Substitutions in an antibody Fv against a DUF3471 domain-containing protein

The binder covered a patch of strands and neighbouring loops on a DUF3471 domain-containing protein from the PVC group, a surface mixing aromatic, aliphatic and acidic side chains. Every structure and effect below was computed, and none was confirmed by experiment.

Target sequence: MTAREFRNVFAAEPFRRFTIHLADGRQVPVMQQEFAMLSPSGRSLIVYQEDDSFQVIDLMLATSVEVNGRRGKKPSRMQGD

Starting Fv: VH: EVQLVQSGAEVKKPGESLKISCKGSGYNFERFPMGWVRQMPGKGLEWMGIILPFVNVPRYSPSFQGQVTISADKSISTAYLQWSSLKASDTAMYYCARVGMRNAGKDFWGQGTLVTVSS VL: DIQMTQSPSSLSASVGDRVTITCRASQSIGSFFNWYQQKPGKAPKLLIYAASKLQSGVPSRFSGSGSGTDFTLTISSLQPEDFATYYCQQRRDHIYTFGQGTKVEVK

The two are predicted to dock like this:
């Protein structure tokens, strides 16, 4: 997915929580806007972990973004592509 | 155990350059953000900025943007704070701190580096 | 950026007193908020994180409350080792602004 497409989801007002589905099958939830940061180039997402460490996600490896807004009760996407 | 060991005290003249260091051990250095804090003599704590060592990406408080350079060398588990041209007003204690963006209470502080800039 | 206004700037207290220090954020920061203690010549020490959570090894006489914009640190019964300067800090926006500090002095 493109950096522009991802930025639109990440910077949405109001923020809606989302899950990134990676090509290797991992799922990376972002429950609040403060728990992640785009790299300056927009090629990577830094995701902050509950133990205060962080991981770096290469957005070229992201296959989809699943948005879990307050309005939707639809099931989360169970796996990436 | 987590340790942050900062470089020793510095006495400098205005206009000189300086690079001070903070070496982390006892944890995965590159996976935790590192912050820098200034405390001028008799004054409060000032947040200067943060670095994410794995990607070497700094973010500065507005008053420090363009005034200092924050960097890291993950291969030697070390963060840096650097001035290209010191001013007398840079005289202060400088702390590094391992901090977390999820605020999970995993903060650790270095012992501080005293920088004195006088003619 | 987010400004933190801490009150009072200083106070005098006796051992056994209940001490209350407040901090106000210029905008809502939820619970992304910490309290620190600093003694002369020492690095700051984390007391309270996430507004109300007590750091390991910190005595239970320390407590924090609040969310959003208004936060309070309480020392239920001041001890001799509690004379120090206390700082609040917001943690919401990657620019972790401190309050100006509150010096707690012996009366």
């Amino acid at each position: 997915m493109t950096a522009r497409e991802f930025r639109n989801v990440f910077a949405a007002e109001p923020f809606r929580r989302f899950t990134i589905h990676l090509a290797d099958g991992r799922q990376v939830p972002v429950m609040q806007q403060e728990f992640a940061m785009l790299s300056p180039s927009g090629r990577s997402l830094i995701v902050y972990q509950e133990d205060d460490s962080f991981q770096v996600i290469d957005l070229m490896l992201a296959t989809s973004v699943e948005v879990n807004g307050r309005r939707g009760k639809k099931p989360s996407r169970m796996q990436g592509d | 155990e987590v340790q942050l060991v900062q470089s020793g005290a510095e006495v400098k003249k205005p206009g000189e350059s300086l690079k001070i260091s903070c070496k982390g051990s006892g944890y995965n250095f590159e996976r935790f953000p590192m912050g820098w804090v200034r405390q001028m003599p008799g004054k409060g704590l000032e947040w200067m900025g943060i670095i994410l060592p794995f990607v070497n990406v700094p973010r500065y408080s507005p008053s420090f943007q363009g005034q200092v350079t924050i960097s890291a060398d993950k291969s030697i588990s070390t963060a840096y704070l650097q001035w290209s041209s010191l001013k007398a007003s840079d005289t202060a204690m400088y702390y590094c701190a391992r901090v977390g963006m999820r605020n999970a209470g995993k903060d650790f502080w270095g012992q501080g580096t005293l920088v004195t800039v006088s003619s | 950026d987010i400004q933190m206004t801490q009150s009072p700037s200083s106070l005098s207290a006796s051992v056994g007193d209940r001490v209350t220090i407040t901090c106000r954020a210029s905008q809502s920061i939820g619970s992304f908020f910490n309290w620190y203690q600093q003694k002369p010549g020492k690095a700051p020490k984390l007391l309270i994180y996430a507004a109300s959570k007590l750091q390991s090894g910190v005595p239970s006489r320390f407590s924090g409350s609040g969310s959003g914009t208004d936060f309070t640190l309480t020392i239920s019964s001041l001890q001799p080792e509690d004379f120090a300067t206390y700082y609040c800090q917001q943690r919401r926006d990657h620019i972790y602004t401190f309050g100006q500090g509150t010096k707690v002095e012996v009366k």

HC and LC mark the binder's heavy and light chains, each numbered sequentially rather than by an antibody scheme. Initially, HC CDR-H1 and CDR-H2 met around target F54, CDR-H3 lay along target F35, Y48 and D52, and the LC reached target E34, F35 and Y48. Each candidate was compared with the reference, meaning the best design up to that point.

HC R31K, F32W and K106Y, all in the binding region, were together predicted to disfavor binding. HC R31 had shared a backbone hydrogen bond with target F54, while HC F32 and K106 had rested against target D52. The candidate could not be placed reliably, so its contacts offered no explanation.

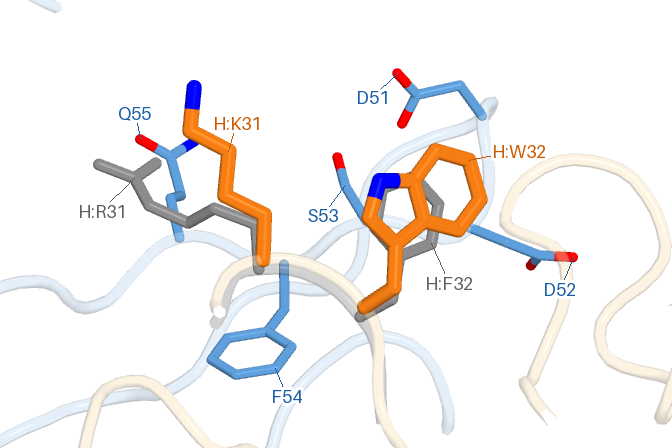
HC R31K and F32W overlaid on the earlier pose near target D51 to Q55, with old side chains gray, new ones orange and target residues blue. Only one of the repeated predictions is pictured each time, with dashes for its possible hydrogen bonds; the discussion ignores those that don't recur across predictions.

With HC F32W, L52F and V57L, predicted affinity increased. HC W32 stayed against target D52 and S53 and added a hydrogen bond to the target D51 backbone, which phenylalanine cannot donate. HC F52 kept leucine's contacts with target I46 and F54 and extended to M37 and Y48, while HC L57 newly reached target P40. Fuller hydrophobic coverage may have outweighed the loss of a salt bridge between HC R102 and target E50. All three substitutions entered the reference.

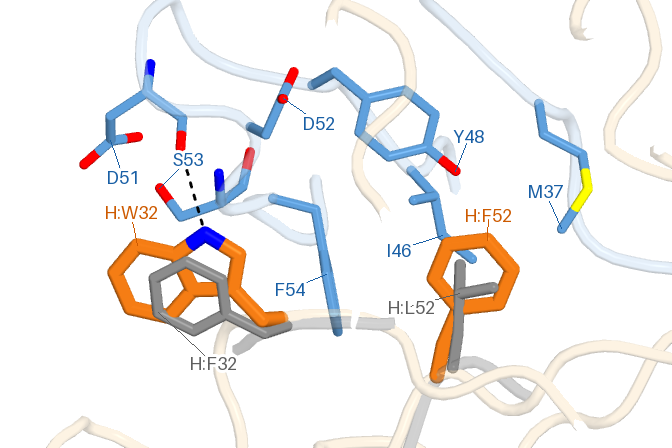
HC L52F and F32W beside target M37, I46, Y48 and D51 to F54.

With HC F52P, V55T and G100R, the binder likely ranked far below the reference. HC F52 had covered the hydrophobic patch, HC V55 had touched target V56, and HC G100 had grazed target D52. No dependable pose emerged. Replacing the aromatic ring with proline was one plausible cause among three.

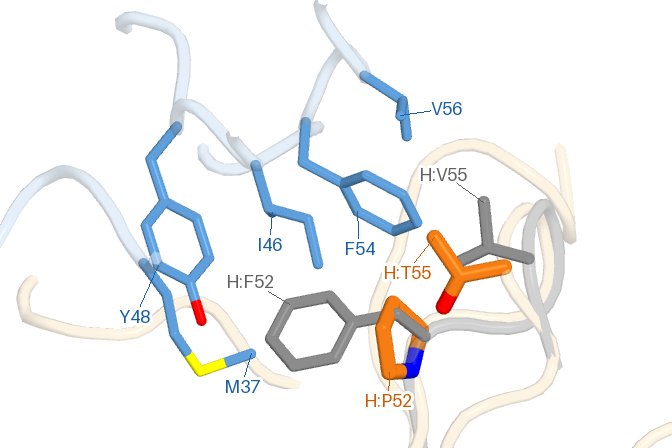
HC F52P and V55T overlaid on the earlier pose, with target M37, I46, Y48, F54 and V56.

With HC W32T alone, modelled binding weakened sharply and the placement became uncertain. Threonine was probably too small to replace the indole's broad contact with target D52 and S53 or to reach the D51 backbone.

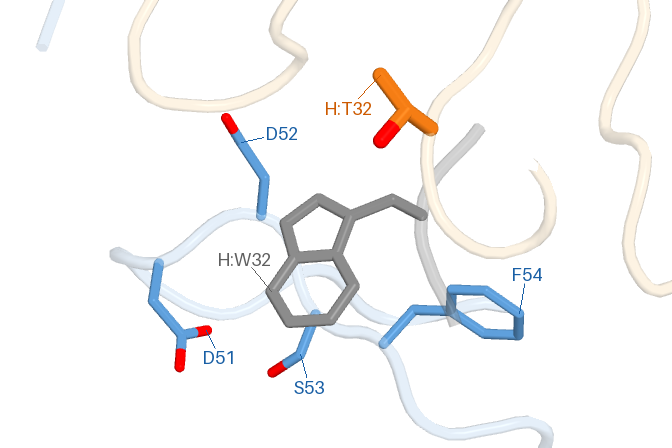
HC W32T beside target D51 to F54.

Carrying HC P33Y, F52Q and R102G, the binder was expected to underperform the reference badly. HC P33 and F52 had both lain against target Y48 and F54, and HC R102 against target F35 and E50. No trustworthy complex resulted, perhaps because added bulk, added polarity and a deleted side chain disturbed several contacts at once.

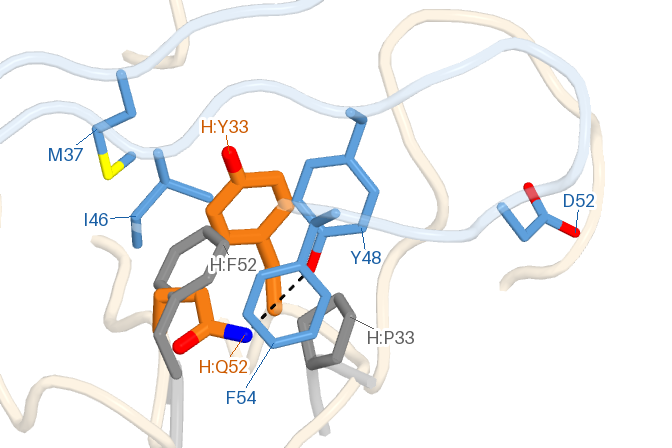
HC F52Q and P33Y with target M37, I46, Y48, D52 and F54.

The next candidate combined HC W32M, HC R59W and LC R92Y, and its predicted affinity was lowered. HC M32 still touched target D52 and S53 but lacked the hydrogen bond. HC position 59 traded target M37 for S39 and P40, and LC Y92 stayed beside target E34 without arginine's salt bridge. The lost polar interactions could have contributed, though none was isolated.

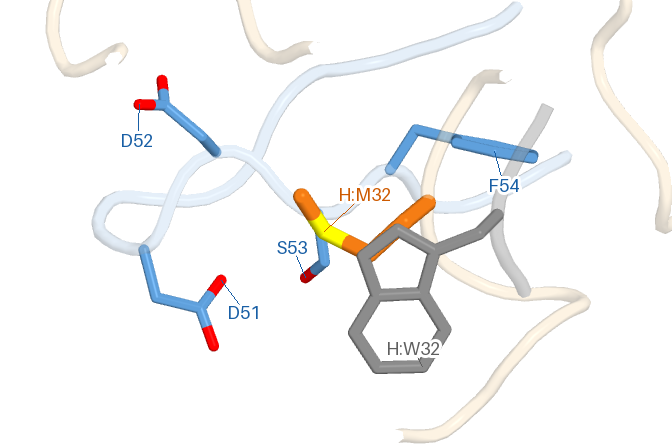
HC W32M beside target D51 to F54.

HC R31K, F54D and A104G were together predicted to favor binding. HC K31 preserved the backbone hydrogen bond to target F54. HC D54 still touched target F54 but no longer V56, and HC G104 gave up alanine's backbone hydrogen bond to target D52. HC W32 also lost its hydrogen bond, so the contacts did not explain the gain. This candidate became the reference.

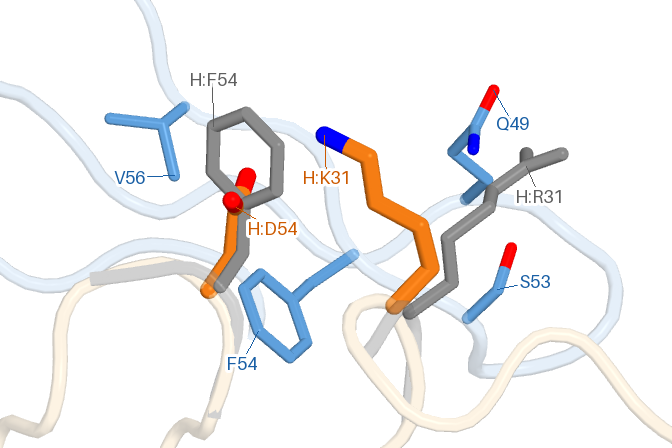
HC F54D and R31K near target Q49, S53, F54 and V56.

With HC D54E, computed affinity roughly matched the reference. The longer glutamate touched target V56 as well as F54 with no clear benefit, suggesting that either acid suited this position. Aspartate was retained.

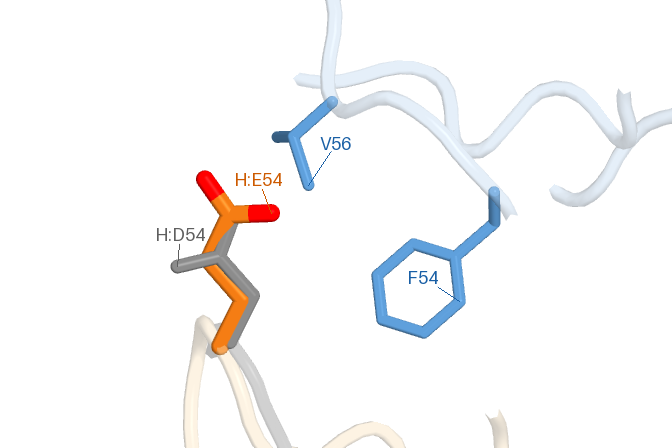
HC D54E beside target F54 and V56.

With HC G100R alone, the binder likely ranked far below the reference. Arginine lay against target D52, which glycine had only brushed, but formed no salt bridge. The added contact did not account for the drop; possibly CDR-H3 needed glycine's small size or backbone freedom. This substitution may also have hurt the earlier candidate that contained it.

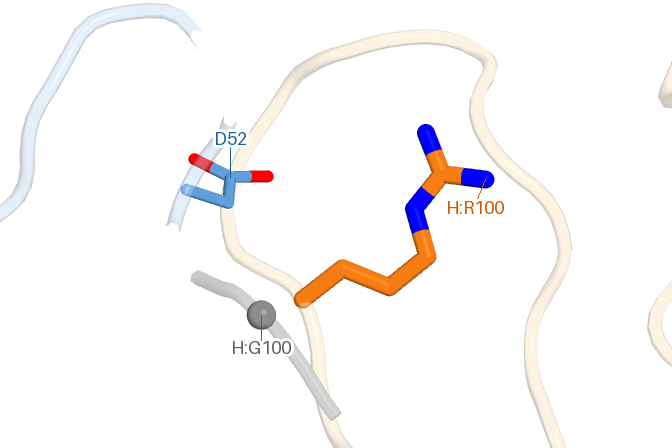
HC G100R beside target D52.

With HC R102H, modelled binding improved. Arginine had contacted target F35 and E50, with a backbone hydrogen bond to D52. Histidine instead sat against target E34, F35 and Y48 and hydrogen bonded to the E34 backbone. A compact ring with polar nitrogens seemed well suited to a spot lined by aromatics and an available backbone group. HC H102 joined the reference.

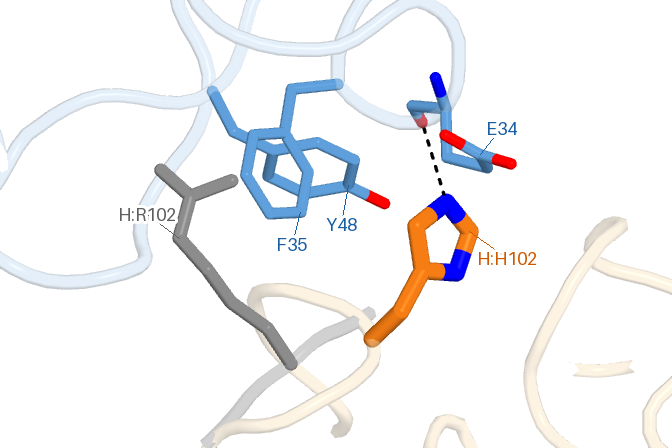
HC R102H with target E34, F35 and Y48, the old binder overlaid on the new pose.

Carrying HC N103H, the binder was expected to underperform the reference. Asparagine had rested against target F35, whereas histidine scarcely reached it, perhaps because the larger ring fitted this turn of the loop less well.

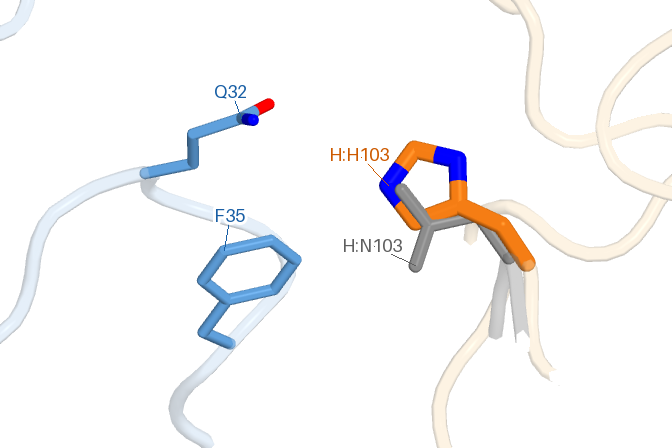
HC N103H near target Q32 and F35.

Next came HC K31H, R59V and H102N, for which predicted affinity was greatly lowered. HC H31 kept the backbone bond to target F54, and HC V59 still touched target M37. HC N102, however, lost histidine's contacts with target E34, F35 and Y48 and only skimmed D52. That made it the likeliest cause, although the neighbouring HC M101 also shifted its hold on target D52.

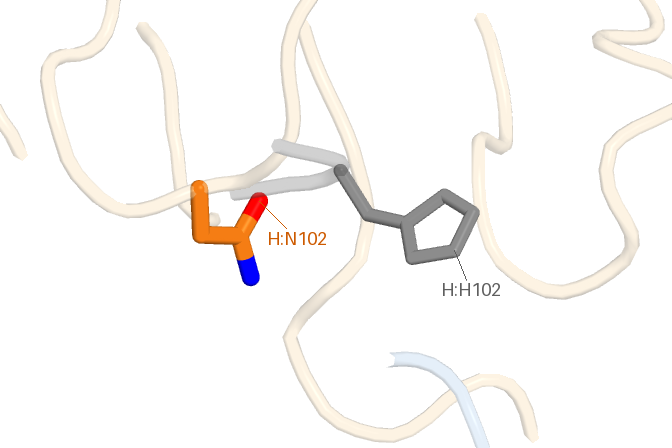
HC H102N, the old binder overlaid on the new pose, with no target residue close enough to be drawn.

HC E30I, W32F and F52W were together predicted to disfavor binding strongly. HC position 30 remained marginal to target F54, and HC F32 still met target D52 and S53. HC W52 kept target M37, I46 and F54 and even added a hydrogen bond to Y48. The contacts left the decline unexplained, though a smaller ring at HC 32 or crowding at HC 52 might have been responsible.

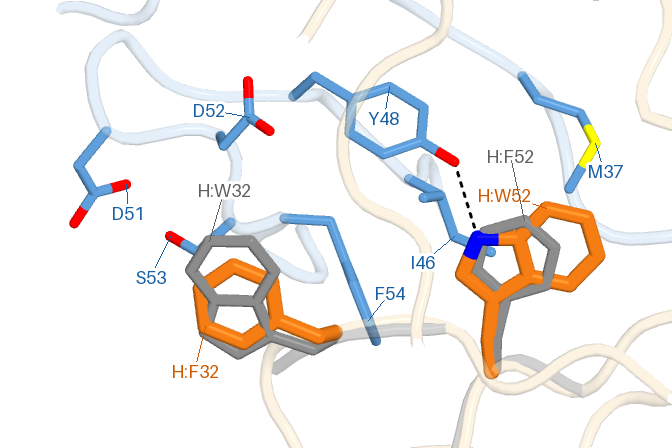
HC F52W and W32F with target M37, I46, Y48 and D51 to F54.

With HC K31R, HC K106Y and LC F32Y, predicted affinity decreased steeply, and no credible pose was found. HC K31 had bonded to the target F54 backbone, and LC F32 had lain against target E34 and F35. HC K106 had touched target D52 and hydrogen bonded to the D51 backbone. Both candidates containing HC K106Y lost their pose while arginine at HC 31 had been tolerated before, hinting that lysine mattered beside this acidic pair.

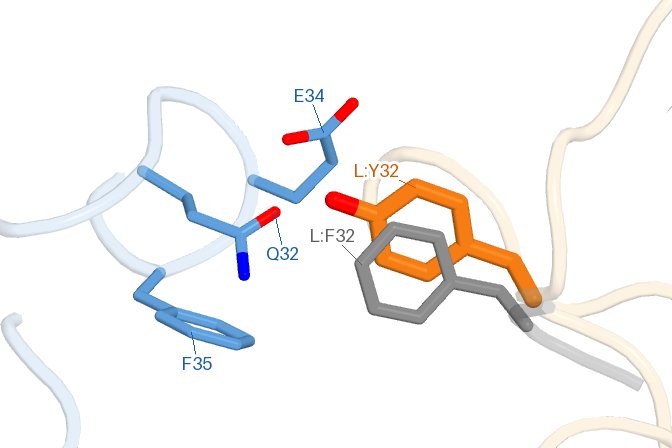
LC F32Y overlaid on the earlier pose, with target Q32, E34 and F35.

With HC P53Y, the binder likely ranked far below the reference. Proline had sat against target F54, but tyrosine hardly met it, and HC P33 lost contact with target Y48. Proline's rigid ring probably helped shape CDR-H2 for this surface.

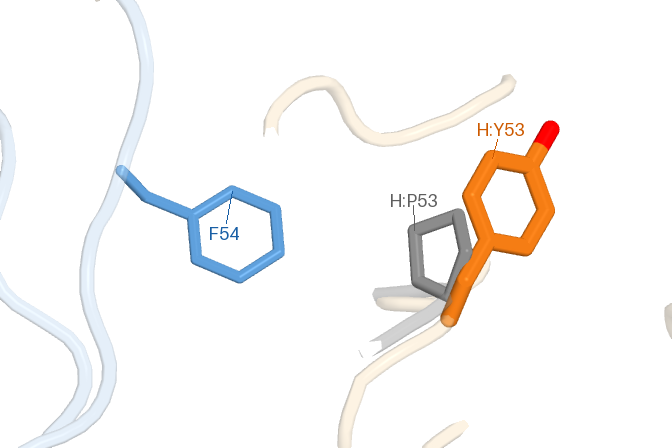
HC P53Y beside target F54.

The best design overall carried HC R31K, F32W, L52F, F54D, V57L, R102H and A104G, with the LC unchanged. It was predicted to bind far better than the start, with a confidently modelled interface.

Final Fv: VH: EVQLVQSGAEVKKPGESLKISCKGSGYNFEKWPMGWVRQMPGKGLEWMGIIFPDVNLPRYSPSFQGQVTISADKSISTAYLQWSSLKASDTAMYYCARVGMHNGGKDFWGQGTLVTVSS VL: DIQMTQSPSSLSASVGDRVTITCRASQSIGSFFNWYQQKPGKAPKLLIYAASKLQSGVPSRFSGSGSGTDFTLTISSLQPEDFATYYCQQRRDHIYTFGQGTKVEVK

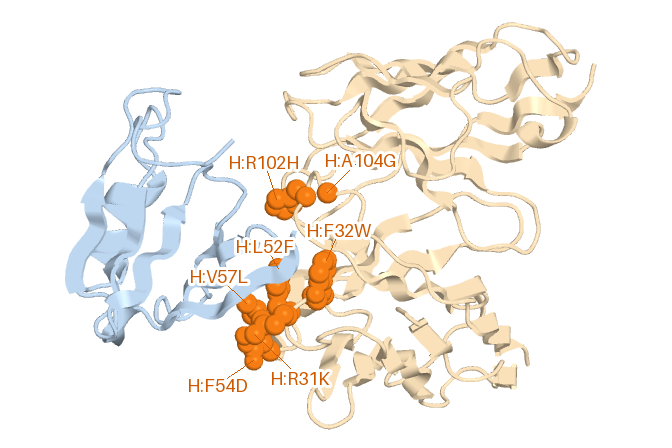
The final complex, with the target pale blue, the binder pale orange and side chains differing from the start shown as orange spheres.

Overall, the predictions favored close-fitting rings on the target's hydrophobic strands: HC F52 over target M37, I46 and F54, flanked by HC P33 and P53, with HC K31 pairing its backbone with target F54. They favored a large aromatic, HC W32, against target D52 and S53, and a compact hydrogen-bonding ring, HC H102, among target E34, F35 and Y48, supported by HC M101 and N103. The favored designs also kept positive side chains near the acids, HC K106 at target D51 and D52 and LC R92 at target E34, though neither was tested alone. HC 54 accepted either acid. Predicted binding suffered most from threonine at HC 32, tyrosine at HC 53 and arginine at HC 100 among single substitutions, and histidine at HC 103 was also best avoided.